# Shaping a nanobody against a bacterial N-acetyltransferase

How can a small protein hold on to a surface that mixes charges with exposed rings? This site on a bacterial N-acetyltransferase spans helices and loops, with acidic and basic groups lying close to tyrosine, histidine and proline. A binder must replace the water around the polar groups it covers while fitting closely against the nonpolar faces.

Target sequence: MKNGFTISTDKNKLDVDTIHDYLCNRSYWGKGRTIEVVQKSIDHSLCFGVYDENDHFFGFARVVTDYTVFAYLMDLFILEPYRNRGIGKKLVDHIVNDASFTDIRFWRLDTMDAHGLYRKYGFKEPARPERIMEKRKISN

Starting nanobody: QVQLQESGGGLVQAGGSLRLSCAASGNISRISLMGWYRQAPGKEREFVAAIYKDGGGLYADSVKGRFTISRDNAKNTVYLQMNSLKPEDTAVYYCASITGRYWGQGTQVTVSS

Predicted complex (target, then binder):
């Protein structure tokens, strides 16, 4: 089969149950999220779904952004049967080059094990890490 | 809640065939993508095949053309027909939802030369 796929920002096409199941069960970052949390995150993000030639959902990412200064890339995944075909790279390429983001002054993301992927698109460790602060809610 | 139980494993000569079955205790018709993984001793678990609820199948390159996945939503069952088996197909085979929500206990397939 050829590598035909499409990327869509139409939230009505998203397979929210699959997104929820993946984030809770296969991702290292999304364990414990309820379907309600996932849906609310989708509602407040620009979301990208990835579909094969038969409109089967197999990949996802979302961007939290004001469209002018800041963008945060979150929850990017490709379902395992579609990995190692360069699709994740093409999804990142599509997102960072989307015309609605031409004014974005900087991007951020967190990753445990995909640094090589993101470096290809200009992501680097923070130049001034001492200027970055975080506040974490106490769990449970 | 869905529980998955594999069957059909066993010992087979190289070049032979086996058919694995995965019976679900709950309704799998709404699960978008069901499939099979395998794990050989000392190796990481690897993807083998997956099937969408509409019947579209996906295969790892190592099994393409030899294995066929199928799905009977009315019987809550997923099947893996394995033909032209090779010693390197020896592994514990697991039925799973591809999102990782449900996993079976595994069934041993041993292919002797």
């Amino acid at each position: 089969m050829k590598n035909g796929f499409t990327i869509s920002t139409d939230k009505n096409k998203l397979d929210v149950d699959t997104i929820h199941d993946y984030l809770c069960n296969r991702s290292y970052w999304g364990k414990g999220r309820t379907i309600e949390v996932v849906q609310k995150s989708i509602d407040h993000s620009l979301c990208f779904g990835v579909y094969d030639e038969n409109d089967h959902f197999f990949g996802f990412a979302r961007v939290v952004t004001d469209y002018t200064v800041f963008a945060y890339l979150m929850d990017l995944f490709i379902l395992e049967p579609y990995r190692n075909r360069g699709i994740g790279k093409k999804l990142v390429d599509h997102i960072v080059n989307d015309a609605s983001f031409t004014d974005i002054r900087f991007w951020r993301l967190d990753t445990m094990d995909a640094h090589g992927l993101y470096r290809k698109y200009g992501f680097k460790e923070p130049a001034r890490p001492e200027r970055i602060m975080e506040k974490r809610k106490i769990s449970n | 809640q869905v529980q998955l139980q594999e069957s059909g494993g066993g010992l087979v000569q190289a070049g032979g065939s086996l058919r694995l079955s995965c019976a679900a205790s709950g309704n799998i018709s709404r699960i978008s993508l069901m499939g099979w993984y395998r794990q050989a001793p000392g190796k990481e678990r690897e993807f083998v095949a997956a099937i969408y609820k509409d019947g579209g199948g996906l295969y790892a390159d190592s099994v393409k053309g030899r294995f066929t996945i199928s799905r009977d939503n009315a019987k809550n069952t997923v099947y893996l027909q394995m033909n032209s088996l090779k010693p390197e197909d020896t592994a514990v085979y697991y039925c799973a939802s591809i999102t990782g929500r449900y996993w079976g206990q595994g069934t041993q397939v041993t292919v002797s030369s």

Numbering runs sequentially along each chain, without an antibody numbering scheme. All structures and binding changes here come from a computer model judging predicted interfaces, and none is measured.

In the starting model, the binder's CDR2 loop uses Y52, D54 and L58 to meet target H56, F57, P81 and Y82. In CDR3, I98, T99 and R101 reach target T18, D21, N25, R26 and P81. Framework residues Y37 and F47 lie against target E80, and Y37 also hydrogen-bonds to E80 and R26.

Each variant is built on, and compared with, the best design so far, called the incumbent. Changes always refer to the nanobody.

## 1. Y52T + R101K

What happens with threonine in CDR2 and lysine in CDR3?

Prediction: The variant underperforms in silico by a wide margin, and no reliable binding pose emerges. Binder Y52 lies against target H56 and Y82, hydrogen-bonding to Y82 and the F57 backbone. Threonine keeps a hydroxyl but probably lacks the reach. Lysine retains the charge that R101 pairs with target D21, so the missing ring is the likelier cause.

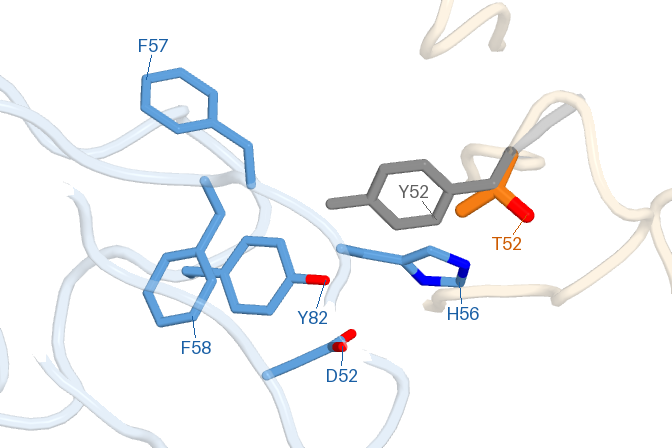
Y52T, overlaid on the earlier pose, with the old side chain gray, the new one orange and target residues including H56, F57 and Y82 blue. Each close-up shows one of several predicted models, with close polar atoms joined by dashes; some don't hold up in repeat predictions, and the text doesn't count them.

## 2. D54S + T99S

How does serine fare at both CDR2 position 54 and CDR3 position 99?

Prediction: A large predicted loss follows, with the binder's placement uncertain. D54S removes a carboxylate that hydrogen-bonds to target H56. T99S removes a methyl group from a residue resting against target T18 and D21. Either subtraction could loosen the fit.

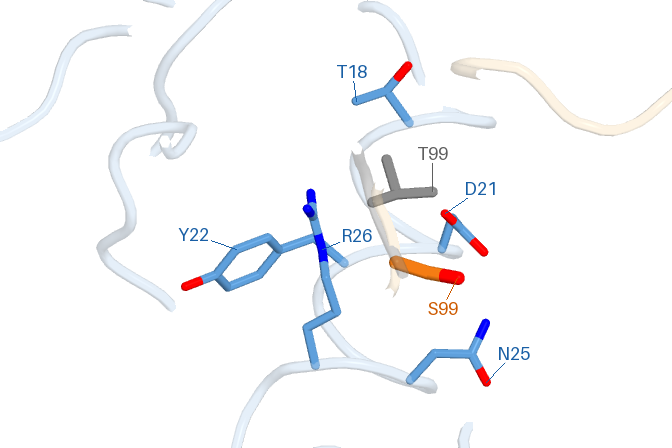
T99S beside target T18, D21, Y22, N25 and R26.

## 3. Y52L + L58V + G100Y

What comes of two aliphatic replacements in CDR2 and a tyrosine in CDR3?

Prediction: The variant heavily underperforms in silico and has no dependable pose. Leucine cannot make the side-chain hydrogen bonds of binder Y52, and valine shortens L58, which covers target P81 and Y82. Tyrosine adds bulk where G100 only grazes target N25 and R26. These effects cannot be separated.

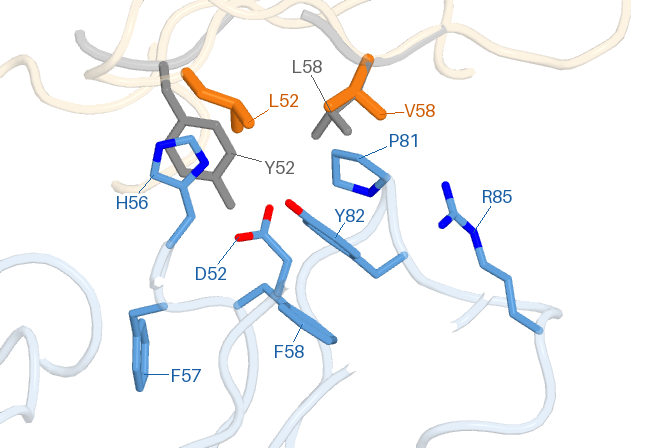
Y52L and L58V, overlaid on the earlier pose, near target H56, F57, P81 and Y82.

## 4. M34V + Y52W + G57A

What about valine in CDR1, with tryptophan and alanine in CDR2?

Prediction: This is a large predicted gain, and all three changes enter the new incumbent. Binder W52 still lies against target H56 and Y82 and now hydrogen-bonds to both. The bond to the F57 backbone goes, as does binder R101's contact with target N25. The broad indole plausibly suits these rings, offering a flat face and a hydrogen-bond donor. Binder positions 34 and 57 have no consistent target contact before or after, but could help indirectly by shaping the loops.

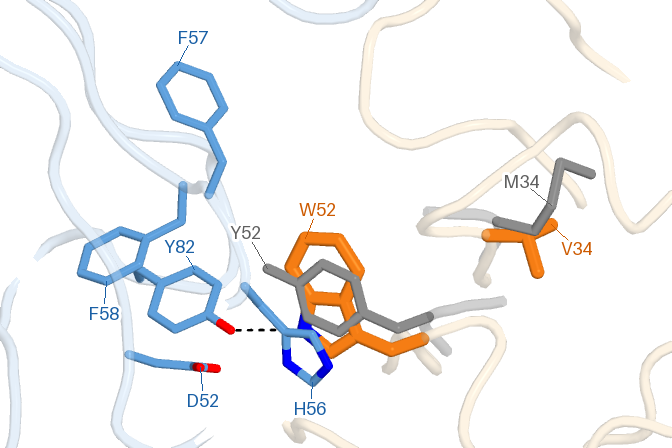
Y52W and M34V, shown with target H56, F57 and Y82.

## 5. S32H + W52T + R101H

How does the model treat histidines in CDR1 and CDR3, with threonine in CDR2?

Prediction: The predicted loss is large, and the model cannot settle on a pose. Binder S32 only brushes target D15 and T18, but W52T removes the ring covering target H56 and Y82. Histidine, shorter than arginine and mostly neutral, is also a poor substitute in R101's salt bridge to target D21.

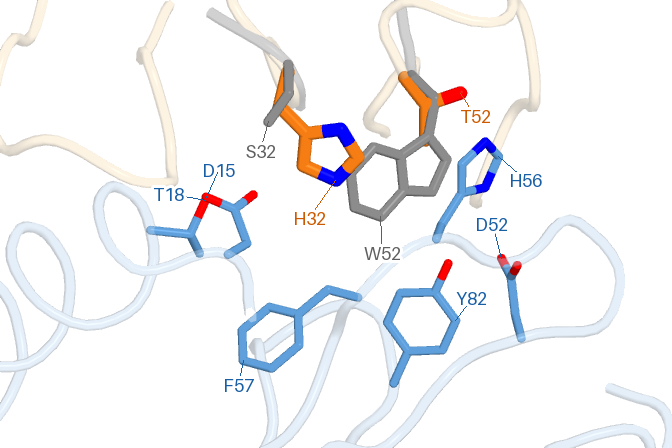
W52T and S32H, overlaid on the earlier pose, with target D15, T18, H56 and Y82.

## 6. S32G + R101I

What follows from glycine in CDR1 and isoleucine in CDR3?

Prediction: In silico, the variant underperforms badly. Binder I101 touches target N25 but cannot pair with D21, and G32 loses serine's faint contacts. The framework suffers too: Y37 loses its hydrogen bond to target R26, and F47 leaves target E80. Removing the charge may disturb how the whole binder sits, though glycine could contribute.

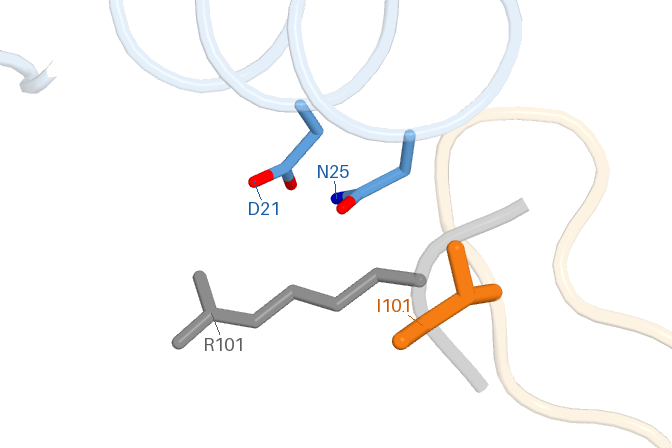
R101I beside target D21 and N25.

## 7. L33I + Y59P

What is the effect of isoleucine in CDR1 and proline in CDR2?

Prediction: The result is a clear predicted loss, and the pose shifts. Both binder positions are marginal, L33 near target L79 and P81, and Y59 near target R85. I33 remains marginal, while P59 has no lasting contact. New hydrogen bonds join binder S32 to target D15 and W52 to the target F57 backbone, and I98 meets target L79. However, Y37 loses its bond to target R26, and both Y37 and F47 stop resting against E80. Proline may distort the backbone, and the new contacts apparently do not compensate.

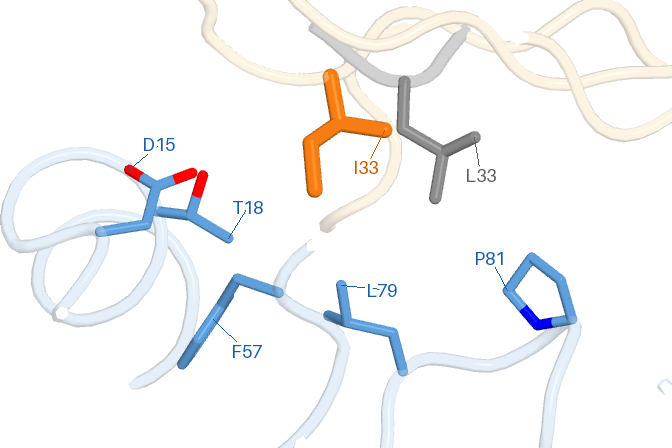
L33I with target D15, T18, F57, L79 and P81.

## 8. S32H + D54S + L58F

How does histidine in CDR1 combine with serine and phenylalanine in CDR2?

Prediction: The variant sharply underperforms in silico, with no trustworthy pose. Phenylalanine may be too bulky where binder L58 meets target P81 and Y82. Yet the carboxylate facing target H56 is also gone, and histidine enlarges a residue near target D15, so the cause stays open.

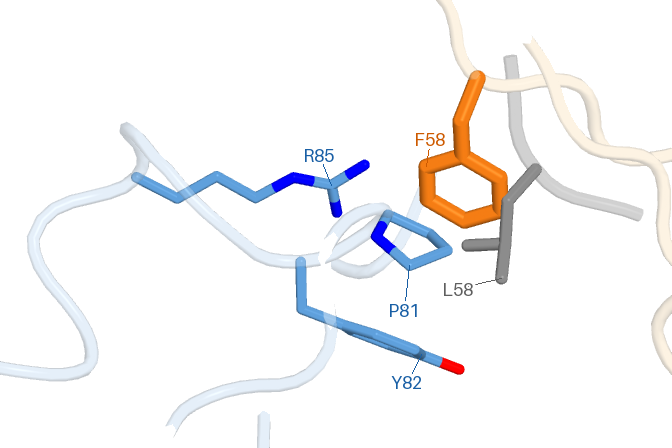
L58F beside target P81, Y82 and R85.

## 9. D54S + L58W

What if serine at 54 is paired with tryptophan at 58?

Prediction: Another large predicted loss results, again without a settled pose. The indole may crowd target P81 and Y82. This variant shares D54S with variants 2 and 8, however, so a weakened link to target H56 could explain all three.

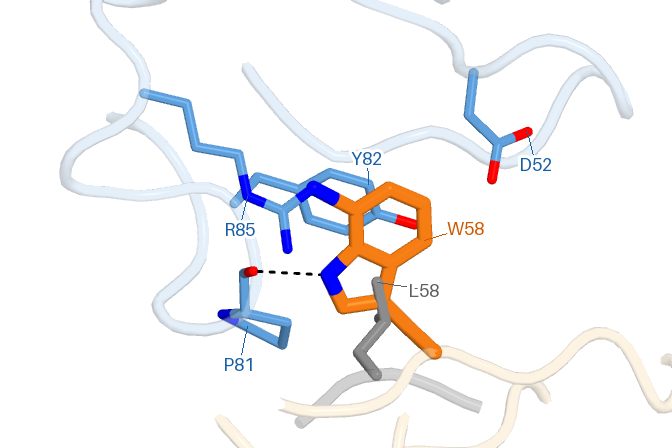
L58W near target D52, P81, Y82 and R85.

## 10. L33F + R101S

How do phenylalanine in CDR1 and serine in CDR3 fare?

Prediction: They bring a steep predicted loss. Binder F33 makes no stable contact. S101 hydrogen-bonds to target D21 and touches N25 and R26, but the salt bridge is gone. In CDR1, R30 gains bonds to target D17 and H20, and S32 to target T18. Meanwhile, binder Y37 loses its hydrogen bonds to target R26 and E80, and F47 leaves E80. As in variant 7, added CDR1 contacts seem a poor exchange for framework ones.

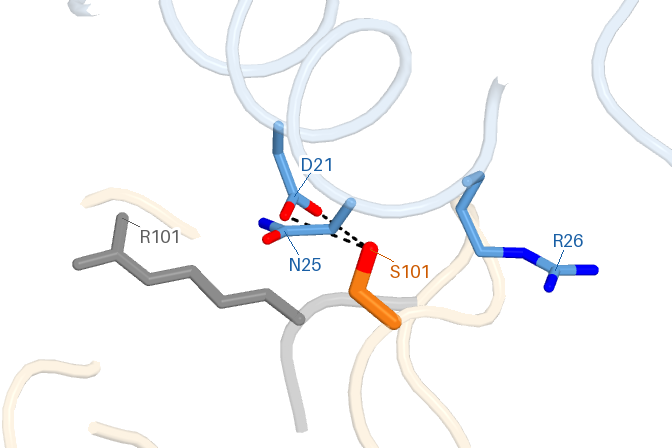
R101S beside target D21, N25 and R26.

## 11. S32N + R101K

What happens with asparagine in CDR1 and lysine in CDR3?

Prediction: The variant clearly outperforms the incumbent in silico, and both changes carry forward. Binder K101 keeps the salt bridge to target D21, while N32 just skims target D15. These contacts do not explain the gain. Lysine is acceptable here, though, which strengthens the suspicion against Y52T in variant 1.

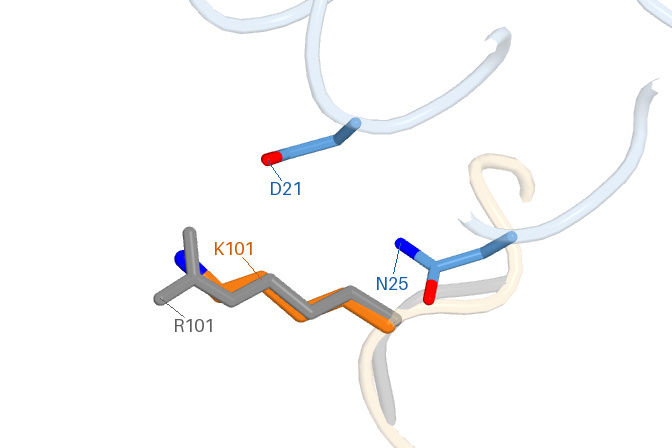
R101K beside target D21 and N25.

## 12. N32L + I98V + T99K

What comes of leucine in CDR1, with valine and lysine in CDR3?

Prediction: The predicted loss is severe, and the pose becomes uncertain. Valine shortens binder I98, which rests on target P81, and leucine puts a nonpolar group near target D15. Lysine might seem a match for target D21, but it could be too long for T99's place against T18 and D21, and it brings positive charge near target R26.

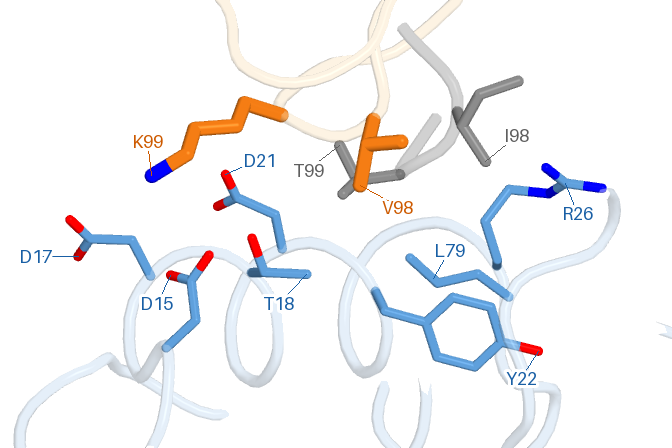
T99K and I98V, overlaid on the earlier pose, near target T18, D21, Y22, R26 and L79.

## 13. L33Y + L58I + K101Q

What follows from one change in each CDR?

Prediction: The variant underperforms greatly in silico and cannot be placed reliably. Glutamine removes the charge that binder K101 offers target D21, and tyrosine enlarges a residue near target L79 and P81. L58I only moves a branch in the side chain facing target P81 and Y82, making it the weakest suspect.

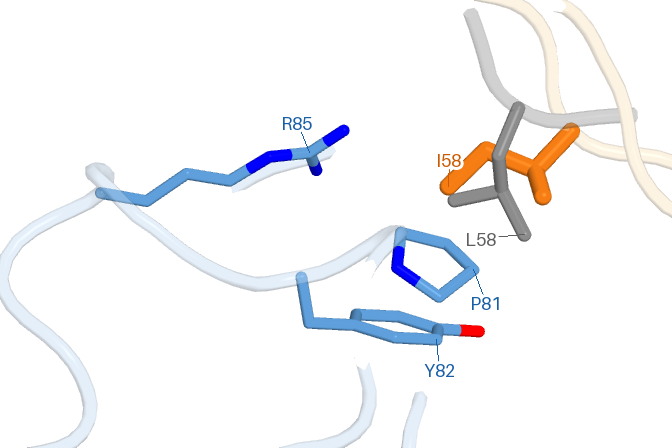
L58I beside target P81, Y82 and R85.

## 14. A50V + T99K

How does valine in CDR2 combine with lysine in CDR3?

Prediction: A large predicted loss leaves no convincing pose. Binder A50 already touches target P81, so valine may not fit. T99K has now appeared in two heavy losses, suggesting that a long, charged chain is ill suited beside target T18 and D21, although it is never tested alone.

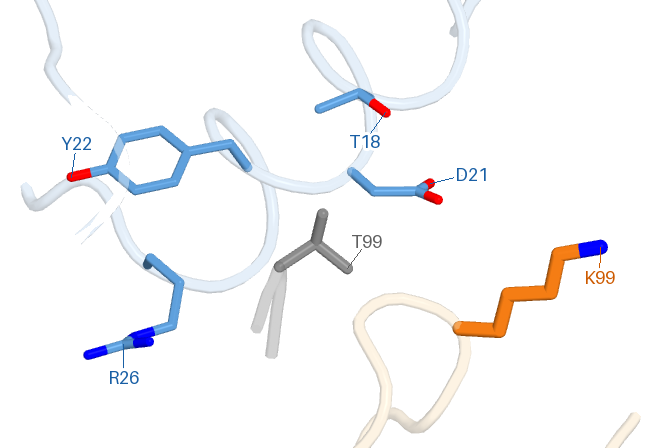
T99K, overlaid on the earlier pose, near target T18, D21, Y22 and R26.

## 15. L58I + T99P

What about isoleucine in CDR2 and proline in CDR3?

Prediction: This pair gives a clear predicted gain and becomes the incumbent. Binder I58 keeps leucine's contacts with target P81 and Y82. P99 retains target T18 and D21, adds Y22 and L79, and hydrogen-bonds to R26 through its backbone. Its compact ring probably fills this spot and stiffens the loop, though the credit may be shared.

There are apparent costs. Binder Y37 and I98 lose their hydrogen bonds to target R26, and binder R45 approaches that like charge. K101 swaps its salt bridge for a backbone hydrogen bond to target D21, so the bridge is not indispensable in this setting.

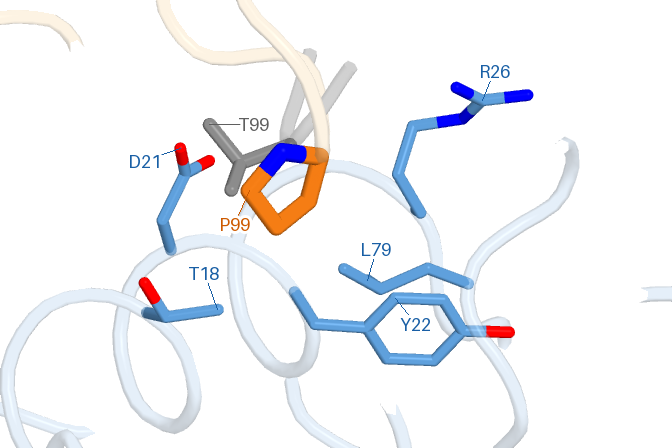
T99P among target T18, D21, Y22, R26 and L79.

## What this target wants

Variant 15 is the best design overall, carrying S32N, M34V, Y52W, G57A, L58I, T99P and R101K. It has a confidently modelled interface and a large predicted gain over the start.

Final nanobody: QVQLQESGGGLVQAGGSLRLSCAASGNISRINLVGWYRQAPGKEREFVAAIWKDGGAIYADSVKGRFTISRDNAKNTVYLQMNSLKPEDTAVYYCASIPGKYWGQGTQVTVSS

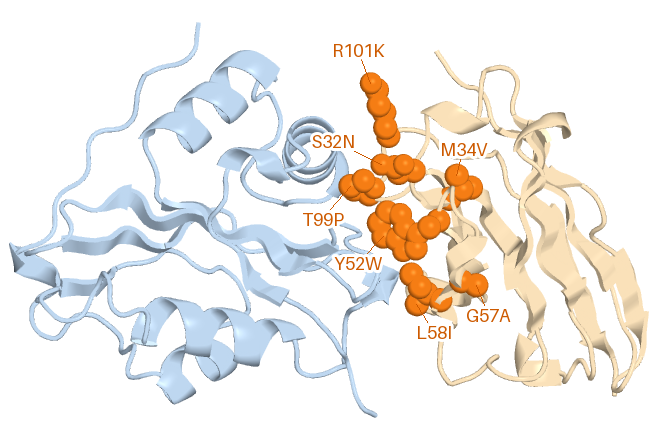
The final complex, with the target pale blue, the binder pale orange and side chains that differ from the start as orange spheres.

Every variant combines changes, so preferences at single positions are inferences. In CDR2, the predictions favor an aromatic residue able to hydrogen-bond at binder position 52, especially tryptophan, against target H56 and Y82. They also favor keeping aspartate at 54 for target H56, and leucine or isoleucine at 58 for target P81 and Y82.

In CDR3, they favor compact proline at 99 against target T18, D21, Y22 and L79, with lysine or arginine at 101 near D21. Binder F47, A50 and I98 complete the nonpolar cover of target P81, while Y37 holds target E80.

The predictions discourage shrinking binder positions 52 and 54, placing aromatic bulk at 33 or 58, putting serine or lysine at 99, and neutralizing 101. They also weigh against gaining CDR1 contacts at the expense of the framework's hold on target E80.